A tryptophan set in a loop, between two aspartates, is the landmark of this site on a DUF3828 domain-containing protein from Asticcacaulis. The binder is an antibody Fv, numbered sequentially along each chain. All structures and mutational effects here are computed, and none is measured.

Target: MALSATAAYAAPKTPEAMIRAFYASYLSIKNETMEFPKPEISLKDLFVPDLYKLYQKGEEERDGDLPLLDWDVFANGQDVLMTEFSLSTEVIDATHQVVTARFKNFDTPMTVHYDFVLTGGKWRVTDVRYPGDEDAPEGFSLRGYLTQPPER

Starting antibody: VH: EVQLVESGGGVVQPGGSLRLSCAASGFFLFLFSTSWIRQAPGKGLEWVSGISAFRGRTYYRDSVKGRFTISRDNSRKTLYLQMNSLRAEDTAVYYCARLSGLTLSVYYMDYWGQGTTVTVSS VL: DIVMTQTPLSLPVTPGEPASISCRSNQDLSRRYRRNYLEWYLQKPGQSPRLLIYKVSKRASGVPDRFSGSGAGTDFTLRISRVEAEDVGVYYCMQRRNVRATFGQGTKVDIK

Co-folded model of the target and the binder:
Amino acid sequence: MALSATAAYAAPKTPEAMIRAFYASYLSIKNETMEFPKPEISLKDLFVPDLYKLYQKGEEERDGDLPLLDWDVFANGQDVLMTEFSLSTEVIDATHQVVTARFKNFDTPMTVHYDFVLTGGKWRVTDVRYPGDEDAPEGFSLRGYLTQPPER
Amino acid sequence: EVQLVESGGGVVQPGGSLRLSCAASGFFLFLFSTSWIRQAPGKGLEWVSGISAFRGRTYYRDSVKGRFTISRDNSRKTLYLQMNSLRAEDTAVYYCARLSGLTLSVYYMDYWGQGTTVTVSS
Amino acid sequence: DIVMTQTPLSLPVTPGEPASISCRSNQDLSRRYRRNYLEWYLQKPGQSPRLLIYKVSKRASGVPDRFSGSGAGTDFTLRISRVEAEDVGVYYCMQRRNVRATFGQGTKVDIK
């Protein structure tokens, strides 16, 4: 008599598995997509709490002005059509890893670094970074951007 | 290939309404930001309104805010501009344009329609 | 609102001459981590506008190398090293520090 195993335990997700799950909705966008897909993992579950709060404030509309985050940080663009997606992971130590997403958005190569920390038994993103380029030689840090004083 | 064709222009009295359409082909409208730009007779280009691809956020120049509404219908591949409370100064050729918003530093209008004429006169 | 001011507004030229068009903003077009967002468009007689230059200095596909753009902050320049007859039309700068773009008034380039 064969019994079905209906209960399973889940191991904690690795940083790379979390980023793969996050990008699954982005990768499902095709030319004929009619609505933006819901992510498999929310930003609230992906980010450390203080980065999540900064991000929410950065998305707030400001009386007749654009929010601080007026682009898709994870695609590094205004529009999304991803191809050639890959992930790599650098283990820094027992509580720190960096996951790097590489893809083309339309035809432009993009690189996004996710700095992970292990806190409270769970991996969480503490910063999102872009390498330096011709337009921003110093690169980009999401945490740094969201904690700077207003330029106005 | 990528084409944008405006229609719906005409002659209307001040205070009247018109709805402009922009038929898109060769791309999926939901995936791209788009804008309306106008040009009054003998004058320069003036950005009027835009709608983002990612969140469908709408933006307006101050002089049309509250009177004009940008929208789109992906199944009909059409961008719209509903213009209410029209004024003489709204008289112009209206263009729709697609934006190539790949990154913050590469966000330009790569395809334009041929334009449709709106005349607001008594 | 960001106001873009072009000079000159009219630029009569002889073919083979260089030409220079200035565009000035009332606000610094830099963002905190990004450089200036400034574009140049050409509208030939009877045609829709077309992109010439993006990111201040990058030529769009099919644009001849006699066109060049430069500048930073509030001051930007389009240069044509040798004007040709097909270059007649109205040139516009456009800012995109944010999604609410604004154009300069235009510079009409015409043959003397």

Each variant is built on the baseline, the best design up to that point.

## Heavy-chain F28K

Relative to the baseline, heavy-chain F28K makes the predicted interaction much weaker. Phe28, in CDR-H1, rests against target Asn31 and Glu32. With lysine, the complex cannot be modelled reliably, so a flat hydrophobic surface may matter more here than a charge complementary to the glutamate.

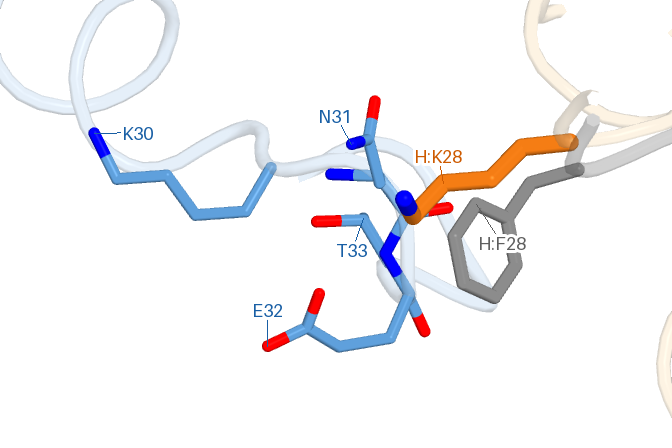
Heavy-chain F28K laid onto the earlier pose near target Asn31 and Glu32, with the old side chain gray, the new orange and the target blue. Dashes in these pictures mark polar contacts in a single prediction; some don't hold up in repeat predictions, and the text doesn't count them.

## Heavy-chain L104M

For this binder, heavy-chain L104M is predicted to be binding-neutral. Leu104, in CDR-H3, contacts target Trp71. The more flexible methionine also reaches Asn76 and Tyr130, and its backbone hydrogen-bonds to Gln78. Heavy-chain Ser33 and Ala53 lose touch with target Asp79, perhaps cancelling those gains. Leucine stays.

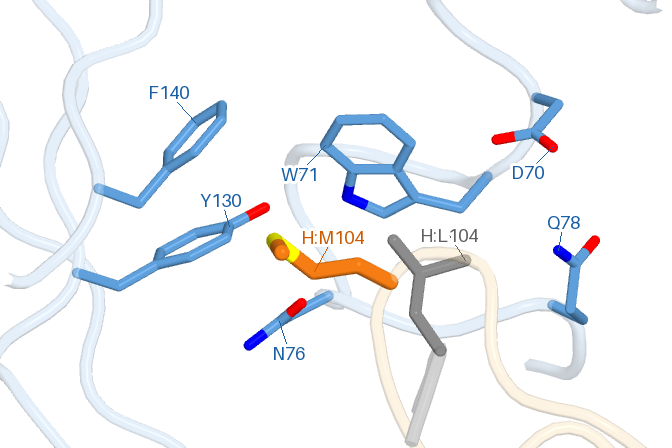
Heavy-chain L104M beside target Trp71, Asn76, Gln78 and Tyr130.

## Heavy-chain L99V and L102Y

As a result of heavy-chain L99V and L102Y, much predicted affinity is lost. In CDR-H3, Leu99 only grazes target Asp79, while Leu102 lies against Phe106 and hydrogen-bonds through its backbone to Asn105. The variant has no dependable placement, and either mutation could be responsible.

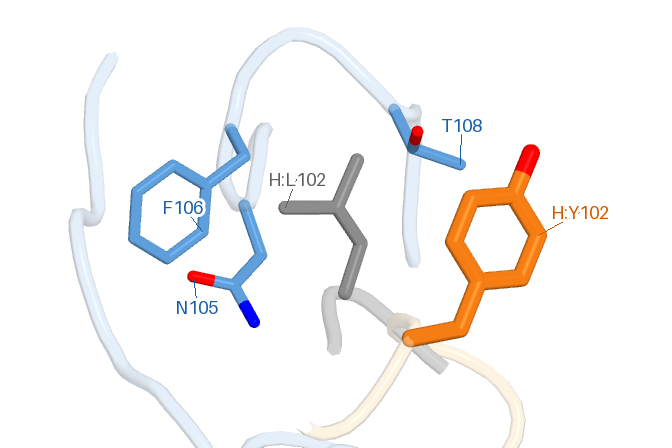
Heavy-chain L102Y near target Asn105, Phe106 and Thr108.

## Heavy-chain Y107F

If heavy-chain Y107F is made, predicted binding is comparable. Either ring at this CDR-H3 position leans on target Gln78, suggesting that the hydroxyl adds little. The baseline keeps tyrosine.

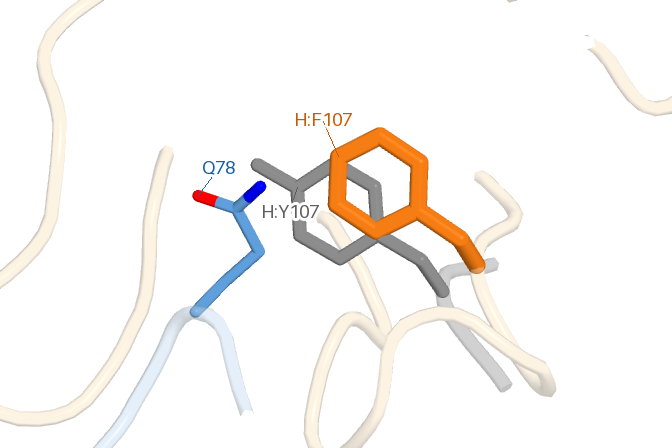
Heavy-chain Y107F beside target Gln78.

## Heavy-chain S33L

Think of heavy-chain S33L as a severe downgrade to predicted binding. Ser33, in CDR-H1, hydrogen-bonds to target Asp79 through side chain and backbone, whereas the leucine variant finds no convincing fit. L104M gave up those bonds at no net cost, so hydrophobic bulk beside the carboxylate is the likelier problem.

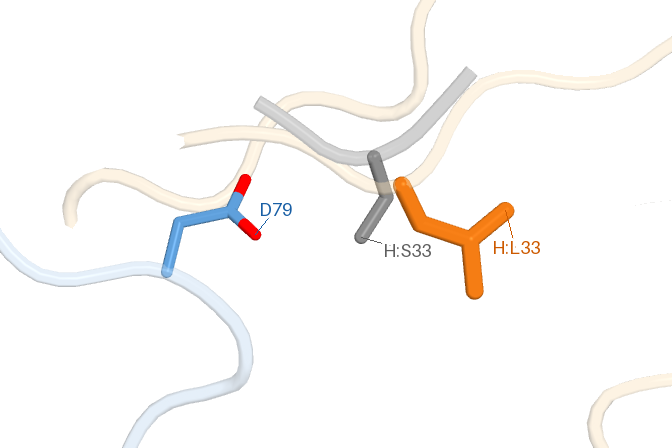
Heavy-chain S33L laid onto the earlier pose beside target Asp79.

## Light-chain Y33F and R35K

Relative to the baseline, light-chain Y33F and R35K leave the modelled interaction neither stronger nor weaker. Tyr33, in CDR-L1, nestles among target Trp71, Ala136, Phe140 and Tyr145. Phenylalanine keeps these neighbours and adds Tyr130, as befits a largely aromatic patch. Neither residue at light-chain position 35 makes a persistent contact. The pair is not retained.

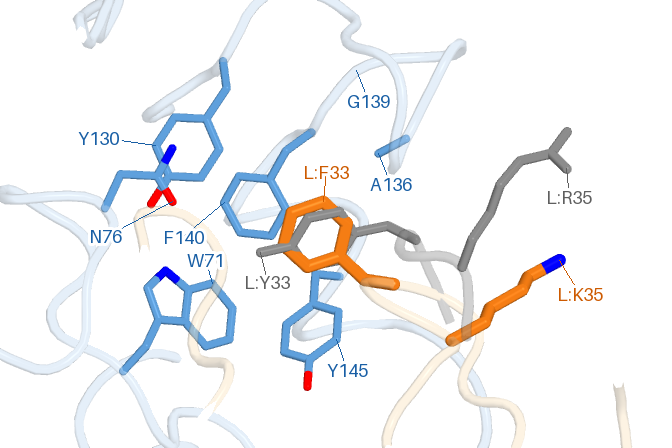
Light-chain Y33F and R35K with target Trp71, Tyr130, Phe140 and Tyr145.

## Heavy-chain F54W and S105K

For this binder, heavy-chain F54W with S105K greatly hinders predicted binding. Phe54, in CDR-H2, meets target Phe36 and Val80, and Ser105, in CDR-H3, brushes Asp135. The variant's arrangement is too uncertain to interpret. Both side chains grow, so crowding is plausible at either position.

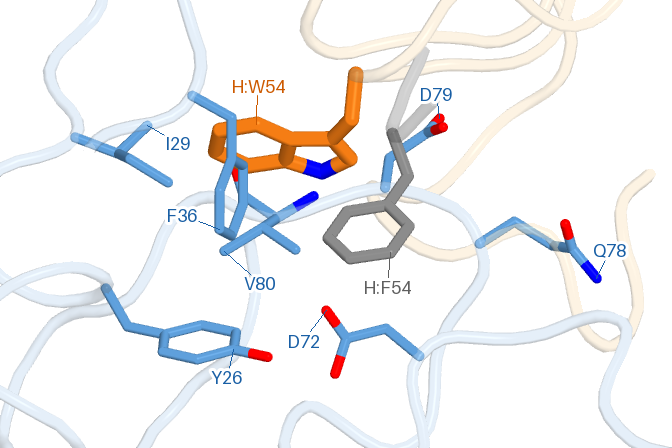
Heavy-chain F54W laid onto the earlier pose near target Ile29, Phe36 and Val80.

## Heavy-chain F28V and L31T

As a result of heavy-chain F28V and L31T, predicted affinity falls sharply. Both original CDR-H1 residues cover target Asn31, with Phe28 extending to Glu32. The smaller, beta-branched replacements yield no trustworthy complex. Lost surface could explain this, as with F28K, although the two mutations are not separated.

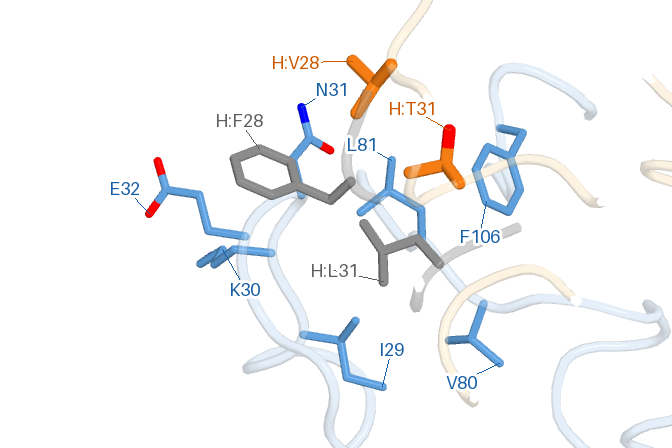
Heavy-chain F28V and L31T near target Asn31, Glu32 and Leu81.

## Heavy-chain L102N and L104M

If heavy-chain L102N and L104M are made, binding is expected to be far poorer. The leucines contact target Phe106 and Trp71 respectively, and the variant cannot be placed with confidence. Because L104M alone is neutral, suspicion falls on the polar asparagine, a poor substitute for leucine against an aromatic ring.

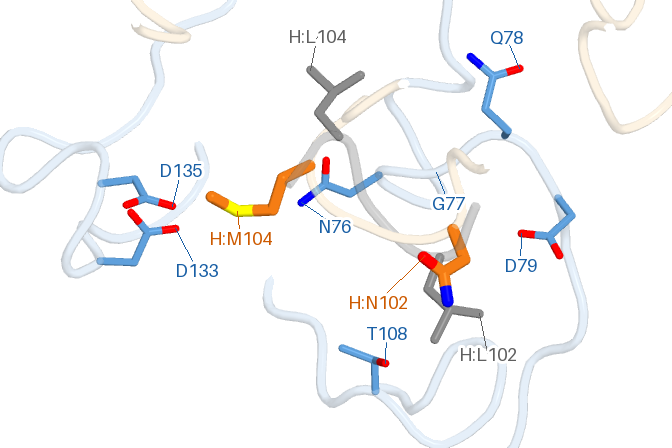
Heavy-chain L102N and L104M near target Asn76, Gln78 and Asp79.

## Heavy-chain F30W and L104R

Think of heavy-chain F30W with L104R as a large upgrade to predicted binding. In CDR-H1, Phe30 lies along target Met34, Glu35 and Phe36. Tryptophan instead spans Glu32 to Met34 and hydrogen-bonds to the backbone of Asn31 and Thr33, drawing on an indole NH that phenylalanine lacks.

Arg104 keeps leucine's contact with target Trp71, adds Tyr130, hydrogen-bonds to Asn76 and Gln78, and forms a salt bridge with Asp133. Its long stem and charged tip suit aromatic rings bordered by acid. The pose also shifts, and the gain cannot be divided between the mutations. Both enter the baseline.

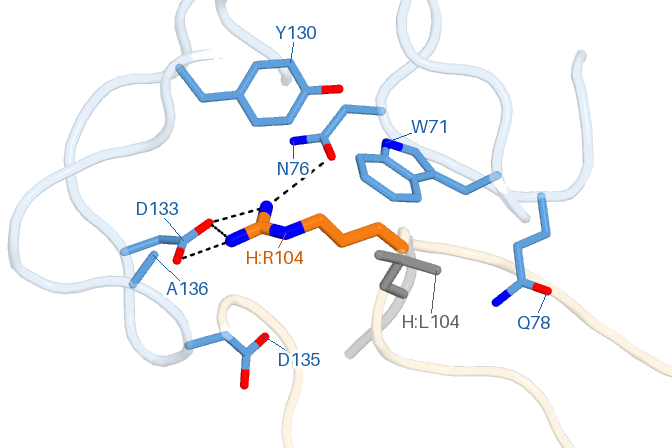
Heavy-chain L104R among target Trp71, Asn76, Tyr130 and Asp133.

## Heavy-chain G101D

Relative to the new baseline, heavy-chain G101D makes the computed interaction far weaker. Gly101, in CDR-H3, hydrogen-bonds through its backbone to target Gln78 and Asp79. Aspartate loses these bonds and puts a negative charge beside Asp79. The pose moves, and heavy-chain Arg104 leaves target Trp71. Repulsion and added bulk probably both contribute.

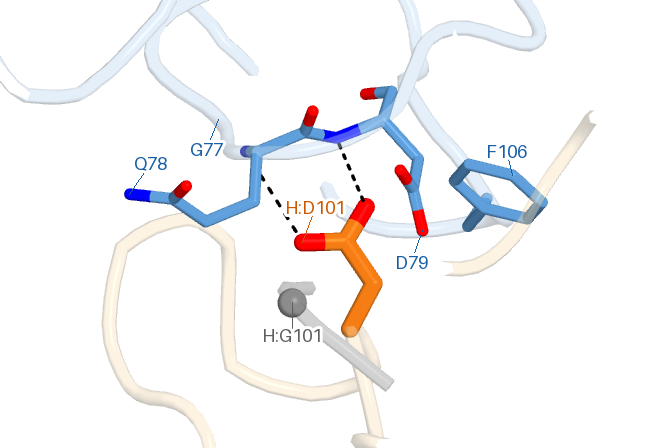
Heavy-chain G101D beside target Gln78 and Asp79.

## Light-chain K55Y

For this binder, light-chain K55Y has no clear effect on predicted binding. Lys55, in CDR-L2, forms a salt bridge with target Asp135. Tyrosine lies against Glu134 and Asp135 and hydrogen-bonds to the latter, apparently a fair exchange. Lysine remains.

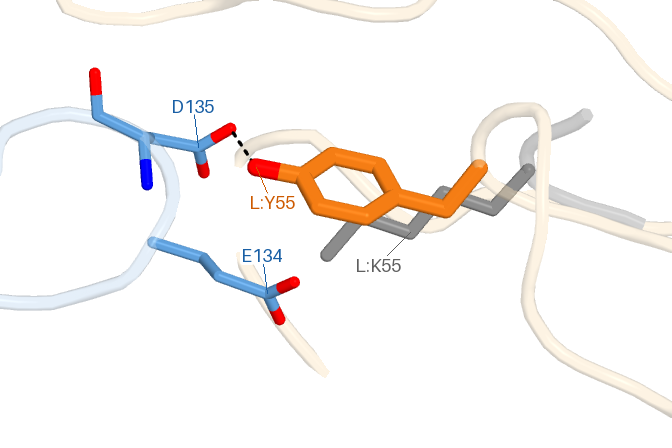
Light-chain K55Y beside target Glu134 and Asp135.

## Heavy-chain F54L

As a result of heavy-chain F54L, predicted affinity is gained. Leucine touches the same target residues as phenylalanine now does: Ile29, Met34, Glu35 and Phe36. Elsewhere, heavy-chain Leu31 regains target Asn31, while light-chain Arg97 loses its salt bridge to Glu151. The contacts offer no clear explanation, though a smaller hydrophobe may settle more easily. Leu54 is carried forward.

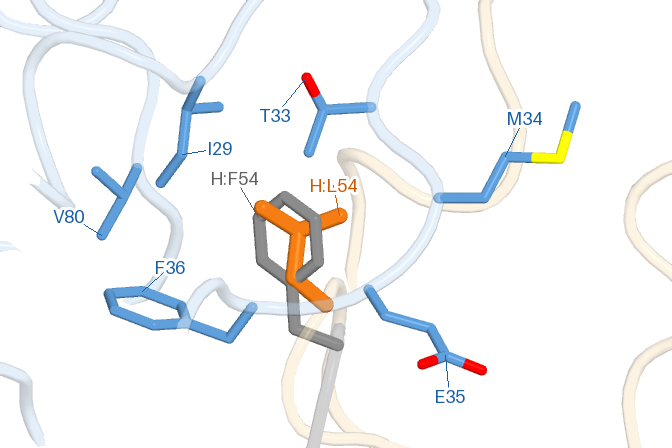
Heavy-chain F54L among target Ile29, Met34, Glu35 and Phe36.

## Heavy-chain S52I and light-chain R97H

If heavy-chain S52I and light-chain R97H are made, binding is expected to be better. Position 52, in CDR-H2, has no lasting target contact before or after. In CDR-L3, Arg97 only skims target Leu66 and Glu151, whereas the histidine ring sits against Leu66. Heavy-chain Tyr59 gains a hydrogen bond to target Glu61, while light-chain Tyr33 leaves Ala136 and Phe140. The benefit may be partly indirect and belongs to the pair, which joins the baseline.

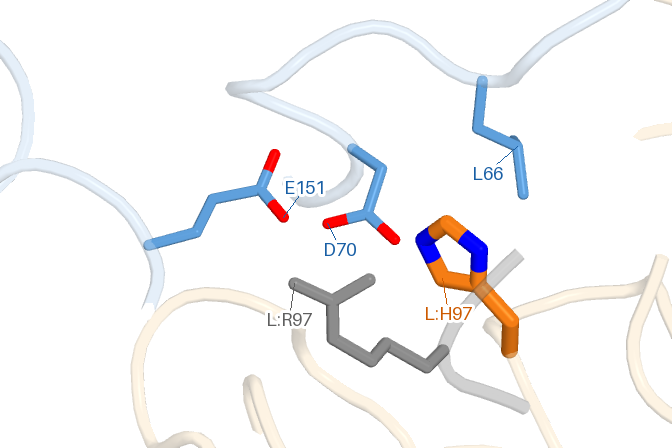
Light-chain R97H near target Leu66, Asp70 and Glu151.

## Heavy-chain R104Q and light-chain R100S

Think of heavy-chain R104Q with light-chain R100S as a downgrade to predicted binding. Gln104 keeps target Trp71, Tyr130 and backbone bonding to Asn76, but loses the Asp133 salt bridge. In CDR-L3, Ser100 gives up arginine's hydrogen bond to the target Gly64 backbone and its contact with Leu66. Either loss could matter, and both arginines stay.

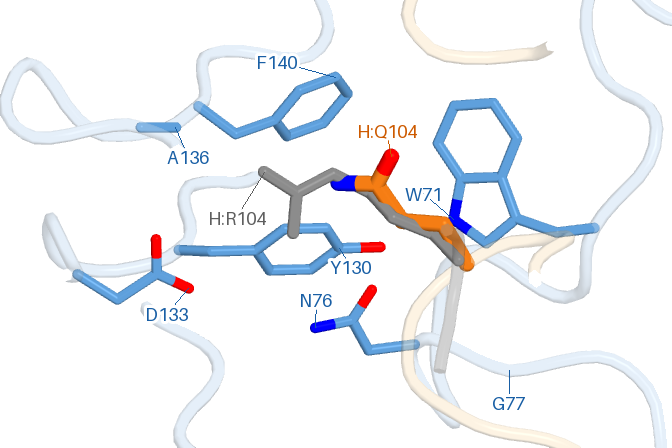
Heavy-chain R104Q among target Trp71, Asn76, Tyr130 and Asp133.

## The resulting design

The best design carries heavy-chain F30W, S52I, F54L and L104R with light-chain R97H. It is predicted to bind far better than the start, with a confidently modelled interface.

Final antibody: VH: EVQLVESGGGVVQPGGSLRLSCAASGFFLWLFSTSWIRQAPGKGLEWVSGIIALRGRTYYRDSVKGRFTISRDNSRKTLYLQMNSLRAEDTAVYYCARLSGLTRSVYYMDYWGQGTTVTVSS VL: DIVMTQTPLSLPVTPGEPASISCRSNQDLSRRYRRNYLEWYLQKPGQSPRLLIYKVSKRASGVPDRFSGSGAGTDFTLRISRVEAEDVGVYYCMQRHNVRATFGQGTKVDIK

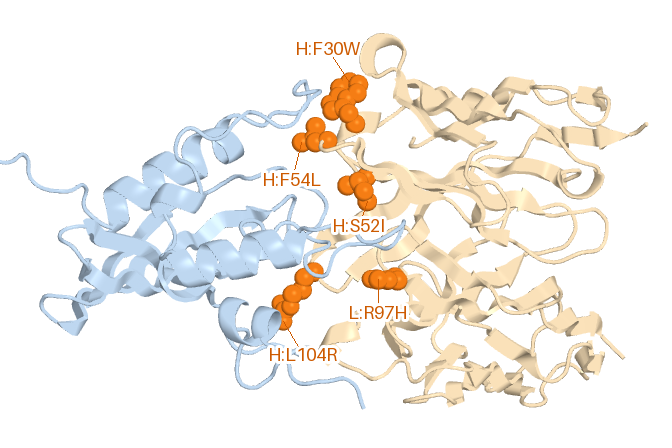
The final complex, with the target pale blue, the antibody pale orange and the changed side chains as orange spheres.

## What the target wants

The predictions favor a binder that combines hydrophobic contact with charge suited to an acidic surface. On the heavy chain, they favor arginine at 104, joining target Trp71 to Asp133, together with tryptophan at 30 and phenylalanine at 28 along the loop around target Asn31. Leucine is preferred to phenylalanine at 54, against target Ile29 and Phe36, and leucine appears worth keeping at 102. Near target Asp79, heavy-chain Ser33 and Gly101 are best left small.

On the light chain, the favored design flanks target Leu66 with His97 and Arg100, though His97 is tested only alongside heavy-chain Ile52. Light-chain positions 33 and 55, like heavy-chain 107, appear to tolerate the alternatives tried. The predictions argue against bulk or negative charge beside target Asp79, against stripping hydrophobic surface from CDR-H1, and against removing heavy-chain Arg104 and light-chain Arg100 together.